# Substitutions in a minibinder against an integron gene cassette protein

The target is an integron gene cassette protein from Gammaproteobacteria, possibly a single domain of it.

Target sequence: MTPLEKVEALYEELVVSYGDGRQREIRAASKLLLIALFELKEHDNRGWQDLVEDHVRMLRDEPERYRRLIDANRGRTKGLGLEDADLQDFVA

Starting binder: MSAKEIIRRLKRLLKEGASDEEIRRFVEEAPIEARKDIIWYAVFSKSVTSEQWYVIRQVLRELERKRAAEAAAAQ

Nothing was measured in a lab: every structure and outcome here is a computed prediction.

Variant 1. D37L/E51R replaced two acidic binder residues, D37 on helix 3 and E51 on helix 4, which formed salt bridges with the target's R65 and R46. Here the pair sharply lowered predicted binding relative to the template, the best design so far and initially the starting binder. No reliable pose emerged. Leucine cannot pair with a charge and arginine may repel R46, but either change could have been responsible.

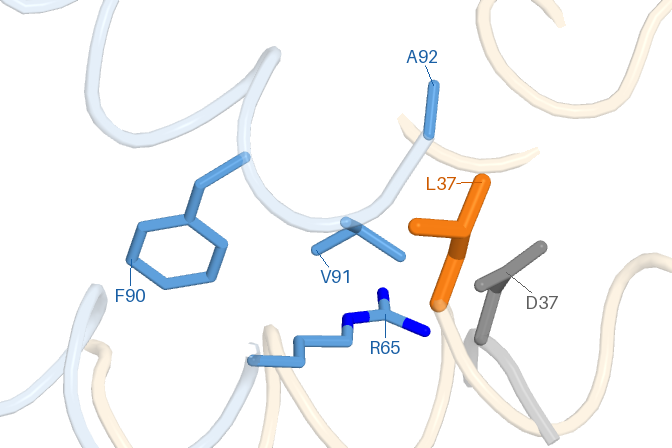
D37L overlaid on the template's pose near R65, F90, V91 and A92, with the old side chain gray, the new one orange and target residues blue. Here and below, any dashes link polar atoms that lie close in one sampled model; only those that persist from model to model count as bonds in the text.

Variant 2. F44H changed a helix 3 phenylalanine that nestled against the target's Y66, L69 and F90. The effect on predicted binding was strongly negative, and the binder could not be placed with confidence. Histidine is smaller and more polar, probably a poor match for this greasy patch.

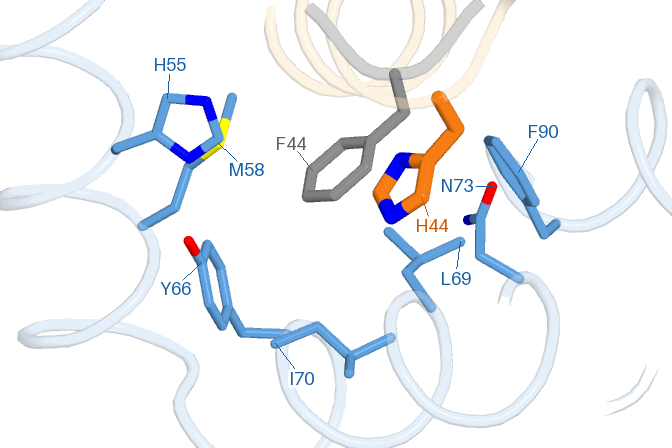
F44H overlaid on the template's pose, with target residues including Y66, L69 and F90.

Variant 3. F44M put methionine into the same hydrophobic patch. The short version: much worse predicted binding. M44 kept those neighbors and added the target's H55 and M58, while binder W53 lost its hydrogen bond to the target's G47 backbone. A flexible chain may be no substitute for a flat, rigid ring, even when it reaches further.

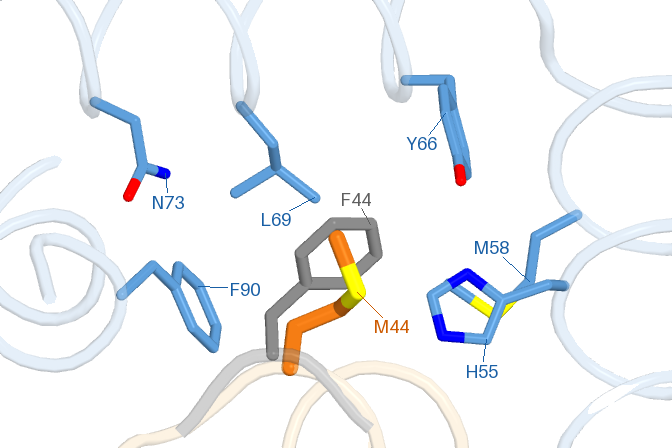
F44M with target residues including H55, M58, Y66, L69 and F90.

Variant 4. W40M/W53R removed two tryptophans. W40, on helix 3, lay against the target's M58, E62, R65, Y66 and L69, while W53, on helix 4, touched G47, D50 and L51. Here the substitutions cut predicted binding steeply and left no dependable pose. Losing W40's broad surface was a plausible cause, though this variant could not separate the two.

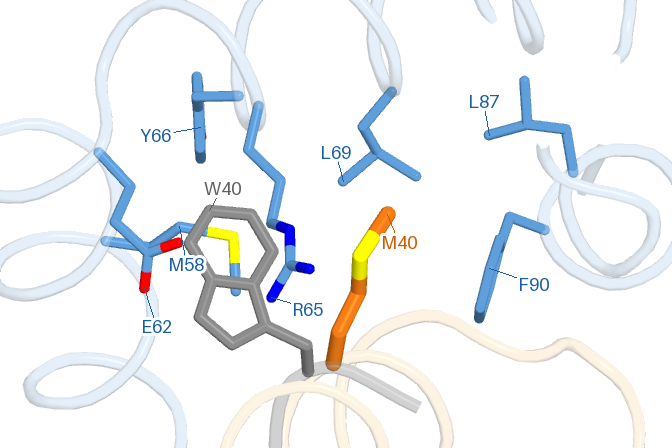
W40M with target residues including M58, E62, R65, Y66 and L69.

Variant 5. K11Q/V43I altered K11 on helix 1, which had no consistent target contact, and V43 on helix 3, which sat against the target's L51, H55 and M58. The effect on predicted binding was negative. Q11 hydrogen-bonded to the target's E83 and I43 added D54, but W53's hydrogen bond disappeared. The larger isoleucine may have shifted the fit, although neither substitution was tried alone.

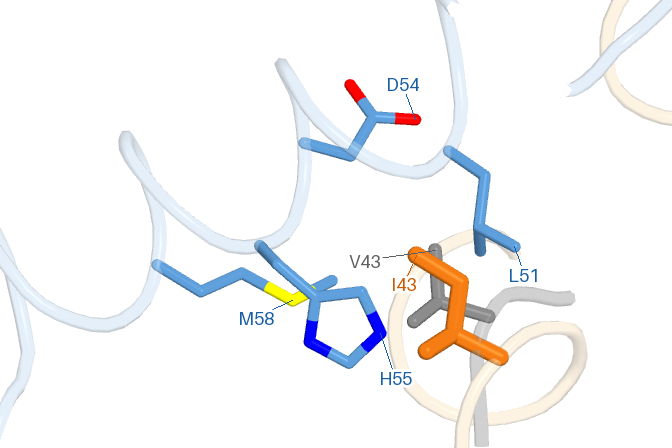
V43I with the target's L51, D54, H55 and M58.

Variant 6. E51Y swapped the glutamate paired with the target's R46 for tyrosine. In short, binding was predicted to be much worse. Y51 still leaned on R46, but the salt bridge was gone, as was W53's hydrogen bond. A neutral ring apparently could not stand in for the negative charge.

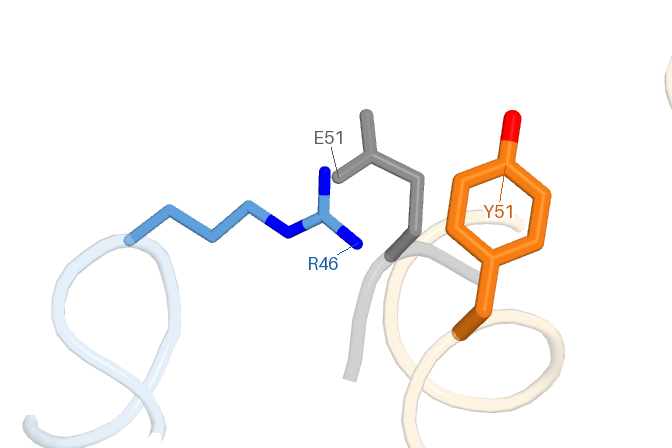
E51Y beside the target's R46.

Variant 7. I39A/Y54R changed helix 3's I39, which touched the target's D54, and helix 4's Y54, which rested on the target's R46. Here predicted binding fell sharply, with no trustworthy pose. Alanine offers less packing surface and arginine would bring a like charge toward R46, so either could have hurt.

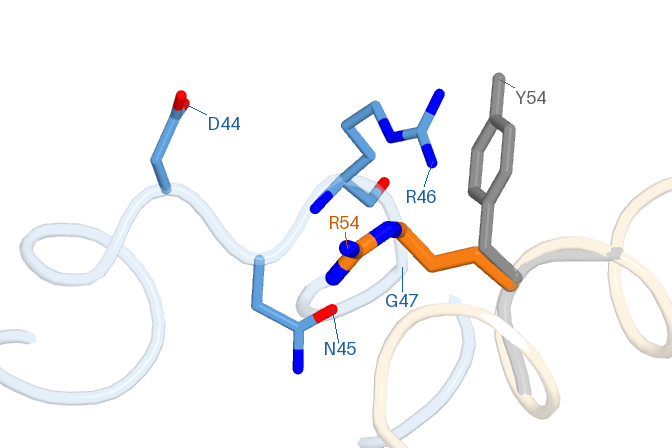
Y54R overlaid on the template's pose near the target's D44, N45, R46 and G47.

Variant 8. K36L replaced the helix 3 lysine that formed a salt bridge with the target's E62. The effect on computed binding was strongly negative, and the complex's arrangement became uncertain. Leucine leaves E62 without that partner, suggesting that the charge pair helped position the helix.

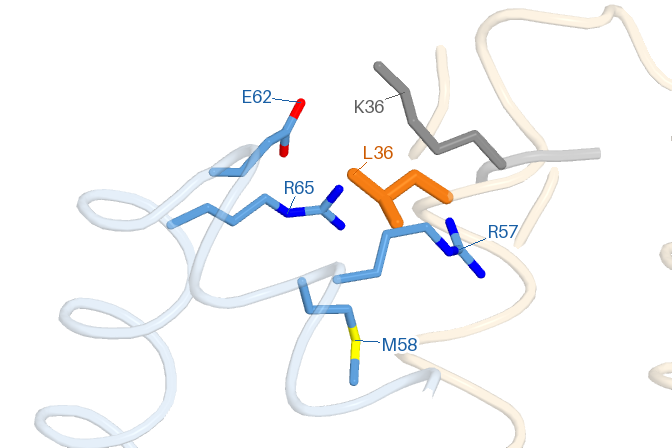
K36L with the target's R57, M58, E62 and R65.

Variant 9. K11L made a helix 1 position with no stable target contact hydrophobic. The short version: predicted binding was much weaker. L11 and the binder's S45 both gained contact with the target's F90, so the contacts did not explain the drop.

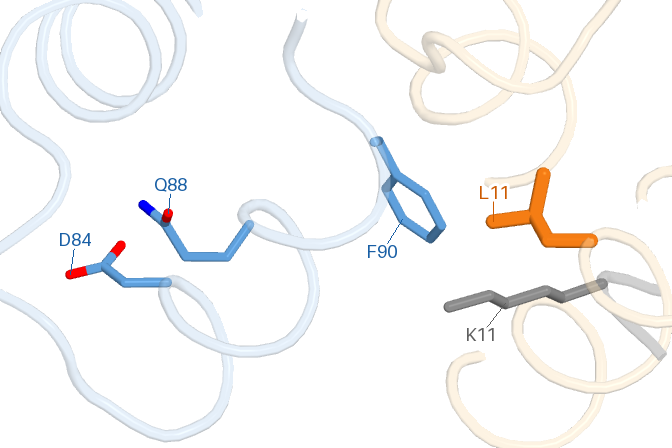
K11L near the target's D84, Q88 and F90.

Variant 10. F44L/Y54E removed the binder rings that met the target's Y66, L69 and F90 (F44) and its R46 (Y54). Here the pair greatly reduced predicted binding, and no pose was convincing. The result fitted a need for phenylalanine at 44, but Y54E may have contributed too.

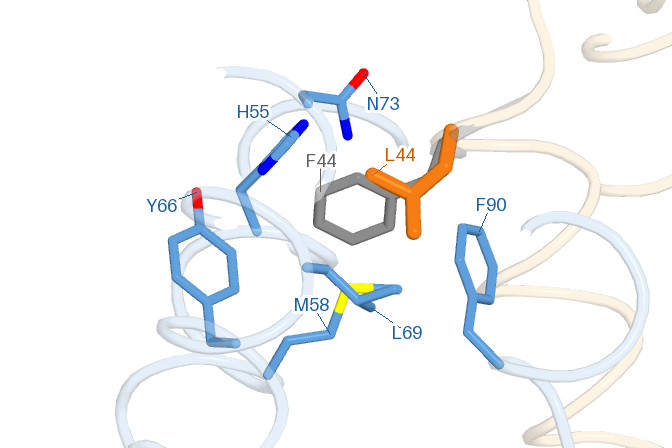
F44L overlaid on the template's pose, with target residues including Y66, L69 and F90.

Variant 11. Y41V shrank a helix 3 tyrosine that had no lasting contact with the target. The effect on predicted binding was heavily negative, with no reliable placement of the binder. No lost contact accounted for this. The tyrosine may have supported the binder's own structure, and valine is also a relatively poor helix former.

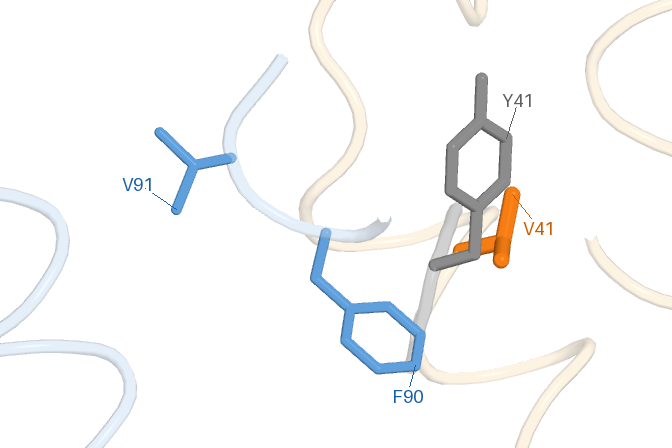
Y41V near the target's F90 and V91.

Variant 12. K4R/W53K changed K4 on helix 1, which made no regular target contact, and W53, which hydrogen-bonded to the target's G47 backbone and touched D50 and L51. In brief, binding was expected to be far worse. Neither new residue held on to the target. Giving up W53's contacts for nothing in return seemed the likelier cause, though it was not isolated.

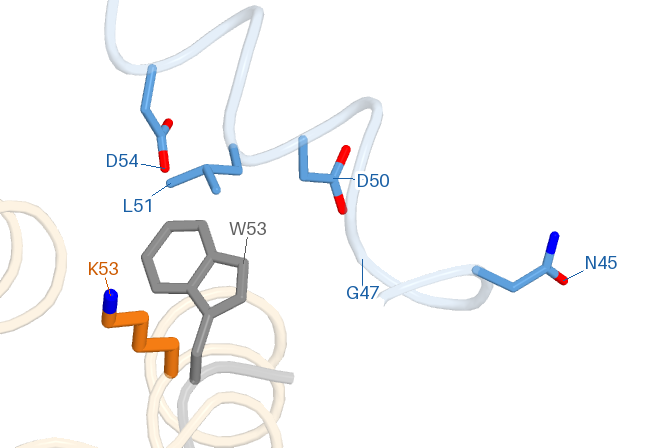
W53K with target residues including G47, D50 and L51.

Variant 13. E51K/R61A altered two helix 4 residues that formed salt bridges, E51 with the target's R46 and R61 with its D50. Here the substitutions lowered predicted binding drastically, leaving the pose unresolved. Reversing one charge and deleting the other presumably broke both pairs, in unknown shares of the loss.

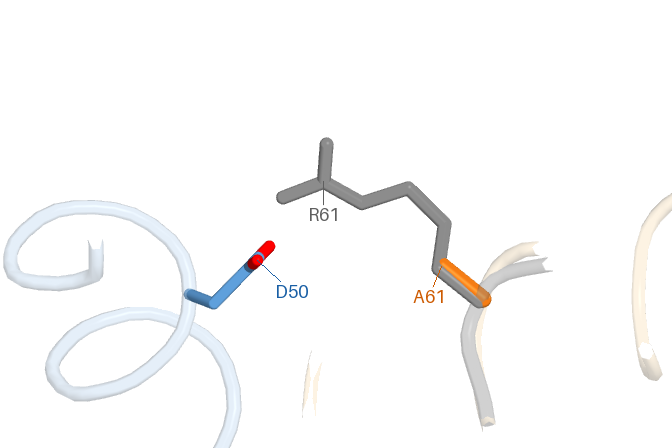
R61A overlaid on the template's pose beside the target's D50.

Variant 14. R61H changed only the arginine paired with the target's D50. The effect on modelled binding was strongly negative. H61 made no consistent target contact, and W53 again lost its hydrogen bond. Histidine is shorter and mostly uncharged at neutral pH, so D50 probably needs a longer, positive partner.

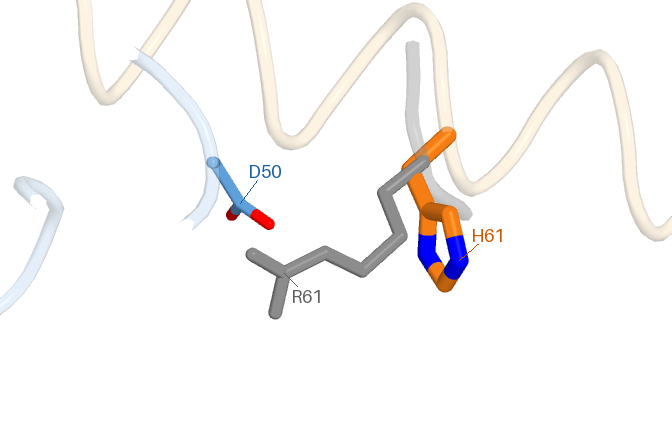
R61H beside the target's D50.

Variant 15. W53R, this time alone, replaced the tryptophan lying on the target's G47, D50 and L51. The short version: better predicted binding, and this variant became the template. R53 kept the L51 contact and formed a salt bridge with the target's D44, while binder I39 and V43 picked up the target's M58 and D54, respectively. Arginine's reach and broad charged tip may have allowed a pairing that lysine missed in variant 12. The result also pointed to W40M as the problem in variant 4.

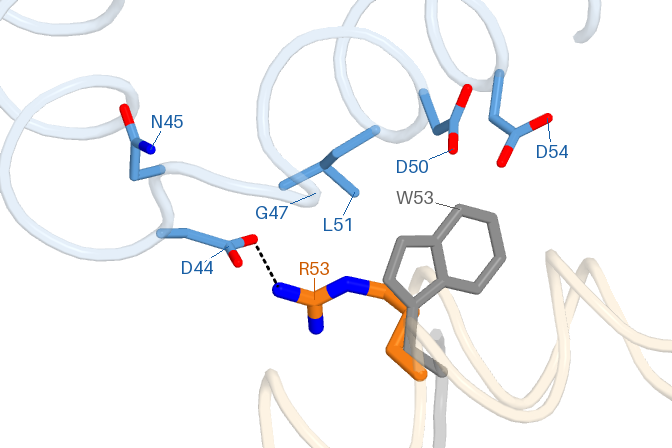
W53R with target residues including D44, G47, D50 and L51.

Variant 16. I39L/V43L changed two helix 3 residues of the new template. Both touched the target's D54 and M58, and V43 also met L51 and H55. Here predicted binding dropped steeply, and no pose was credible. Both substitutions stayed hydrophobic, so shape may matter on this face, though their separate effects were unknown.

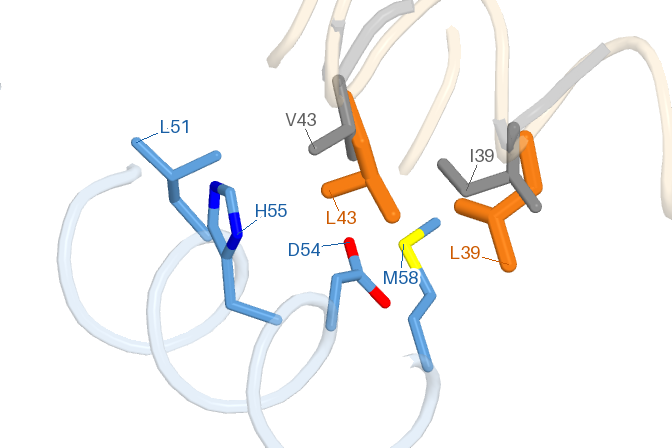
I39L/V43L overlaid on the template's pose with the target's L51, D54, H55 and M58.

Variant 17. R53L replaced the arginine that paired with the target's D44 and lay against L51. The effect on predicted binding was strongly negative. L53 only grazed L51, and binder V43 lost its L51 contact. Leucine appeared to offer neither arginine's charged reach nor tryptophan's broad surface.

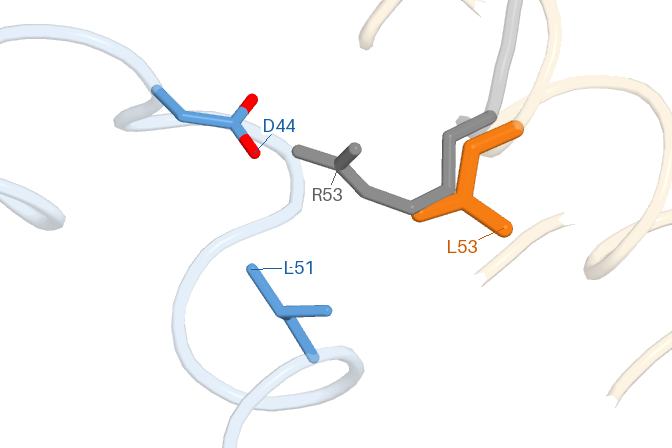
R53L with the target's D44 and L51.

Variant 18. K4I/R61K changed K4, which in this template touched the target's Q88, and R61, the partner of the target's D50. In short, binding was predicted to improve, and both substitutions were kept. K61 preserved the salt bridge, and I4 lay against the target's Q88 and V91. Binder A3 and R8 gained contacts with V91 and L87, and K15 paired with the target's E83. Closer engagement of helix 1 may explain the gain, but neither substitution could be credited alone.

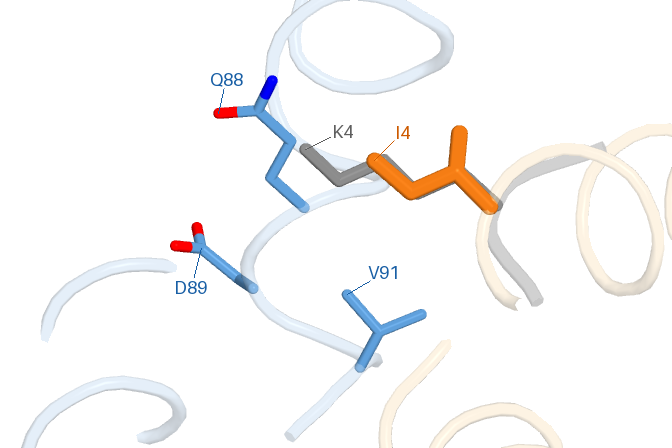
K4I near the target's Q88, D89 and V91.

The best design overall was variant 18, carrying K4I/W53R/R61K. It had a confidently modelled interface and better predicted binding than the starting binder.

Final binder: MSAIEIIRRLKRLLKEGASDEEIRRFVEEAPIEARKDIIWYAVFSKSVTSEQRYVIRQVLKELERKRAAEAAAAQ

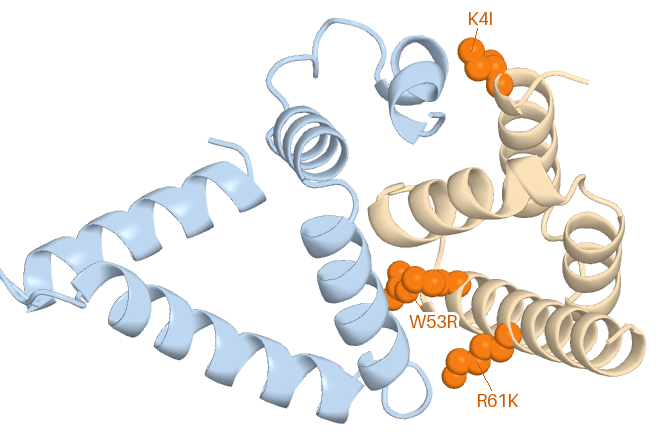
The final complex, with the target pale blue, the binder pale orange and the side chains that differ from the start shown as orange spheres.

For this target, the predictions favor an aromatic core on binder helix 3, with W40 and F44 covering the target's M58, Y66, L69 and F90. They also favor keeping I39, V43 and Y41, which touched the target's F90 in the final model. Smaller or more flexible replacements for the rings fared poorly, as did variants with a larger residue at 43, although several of these changes came only in pairs.

Around that core, the predictions favor complementary charges: binder K36 for the target's E62, arginine at 53 for D44, and lysine or arginine at 61 for D50. Binder D37 paired with the target's R65 but was never changed alone. Every variant that replaced E51 did badly in the predictions, so it seems worth keeping, although its salt bridge was absent from the final model.

On helix 1, the best design placed isoleucine at 4 against the target's V91, with K11 and K15 facing the acidic D84 and E83. The predictions argue against trading salt bridges for neutral side chains, and against assuming that an extra hydrophobic contact will help.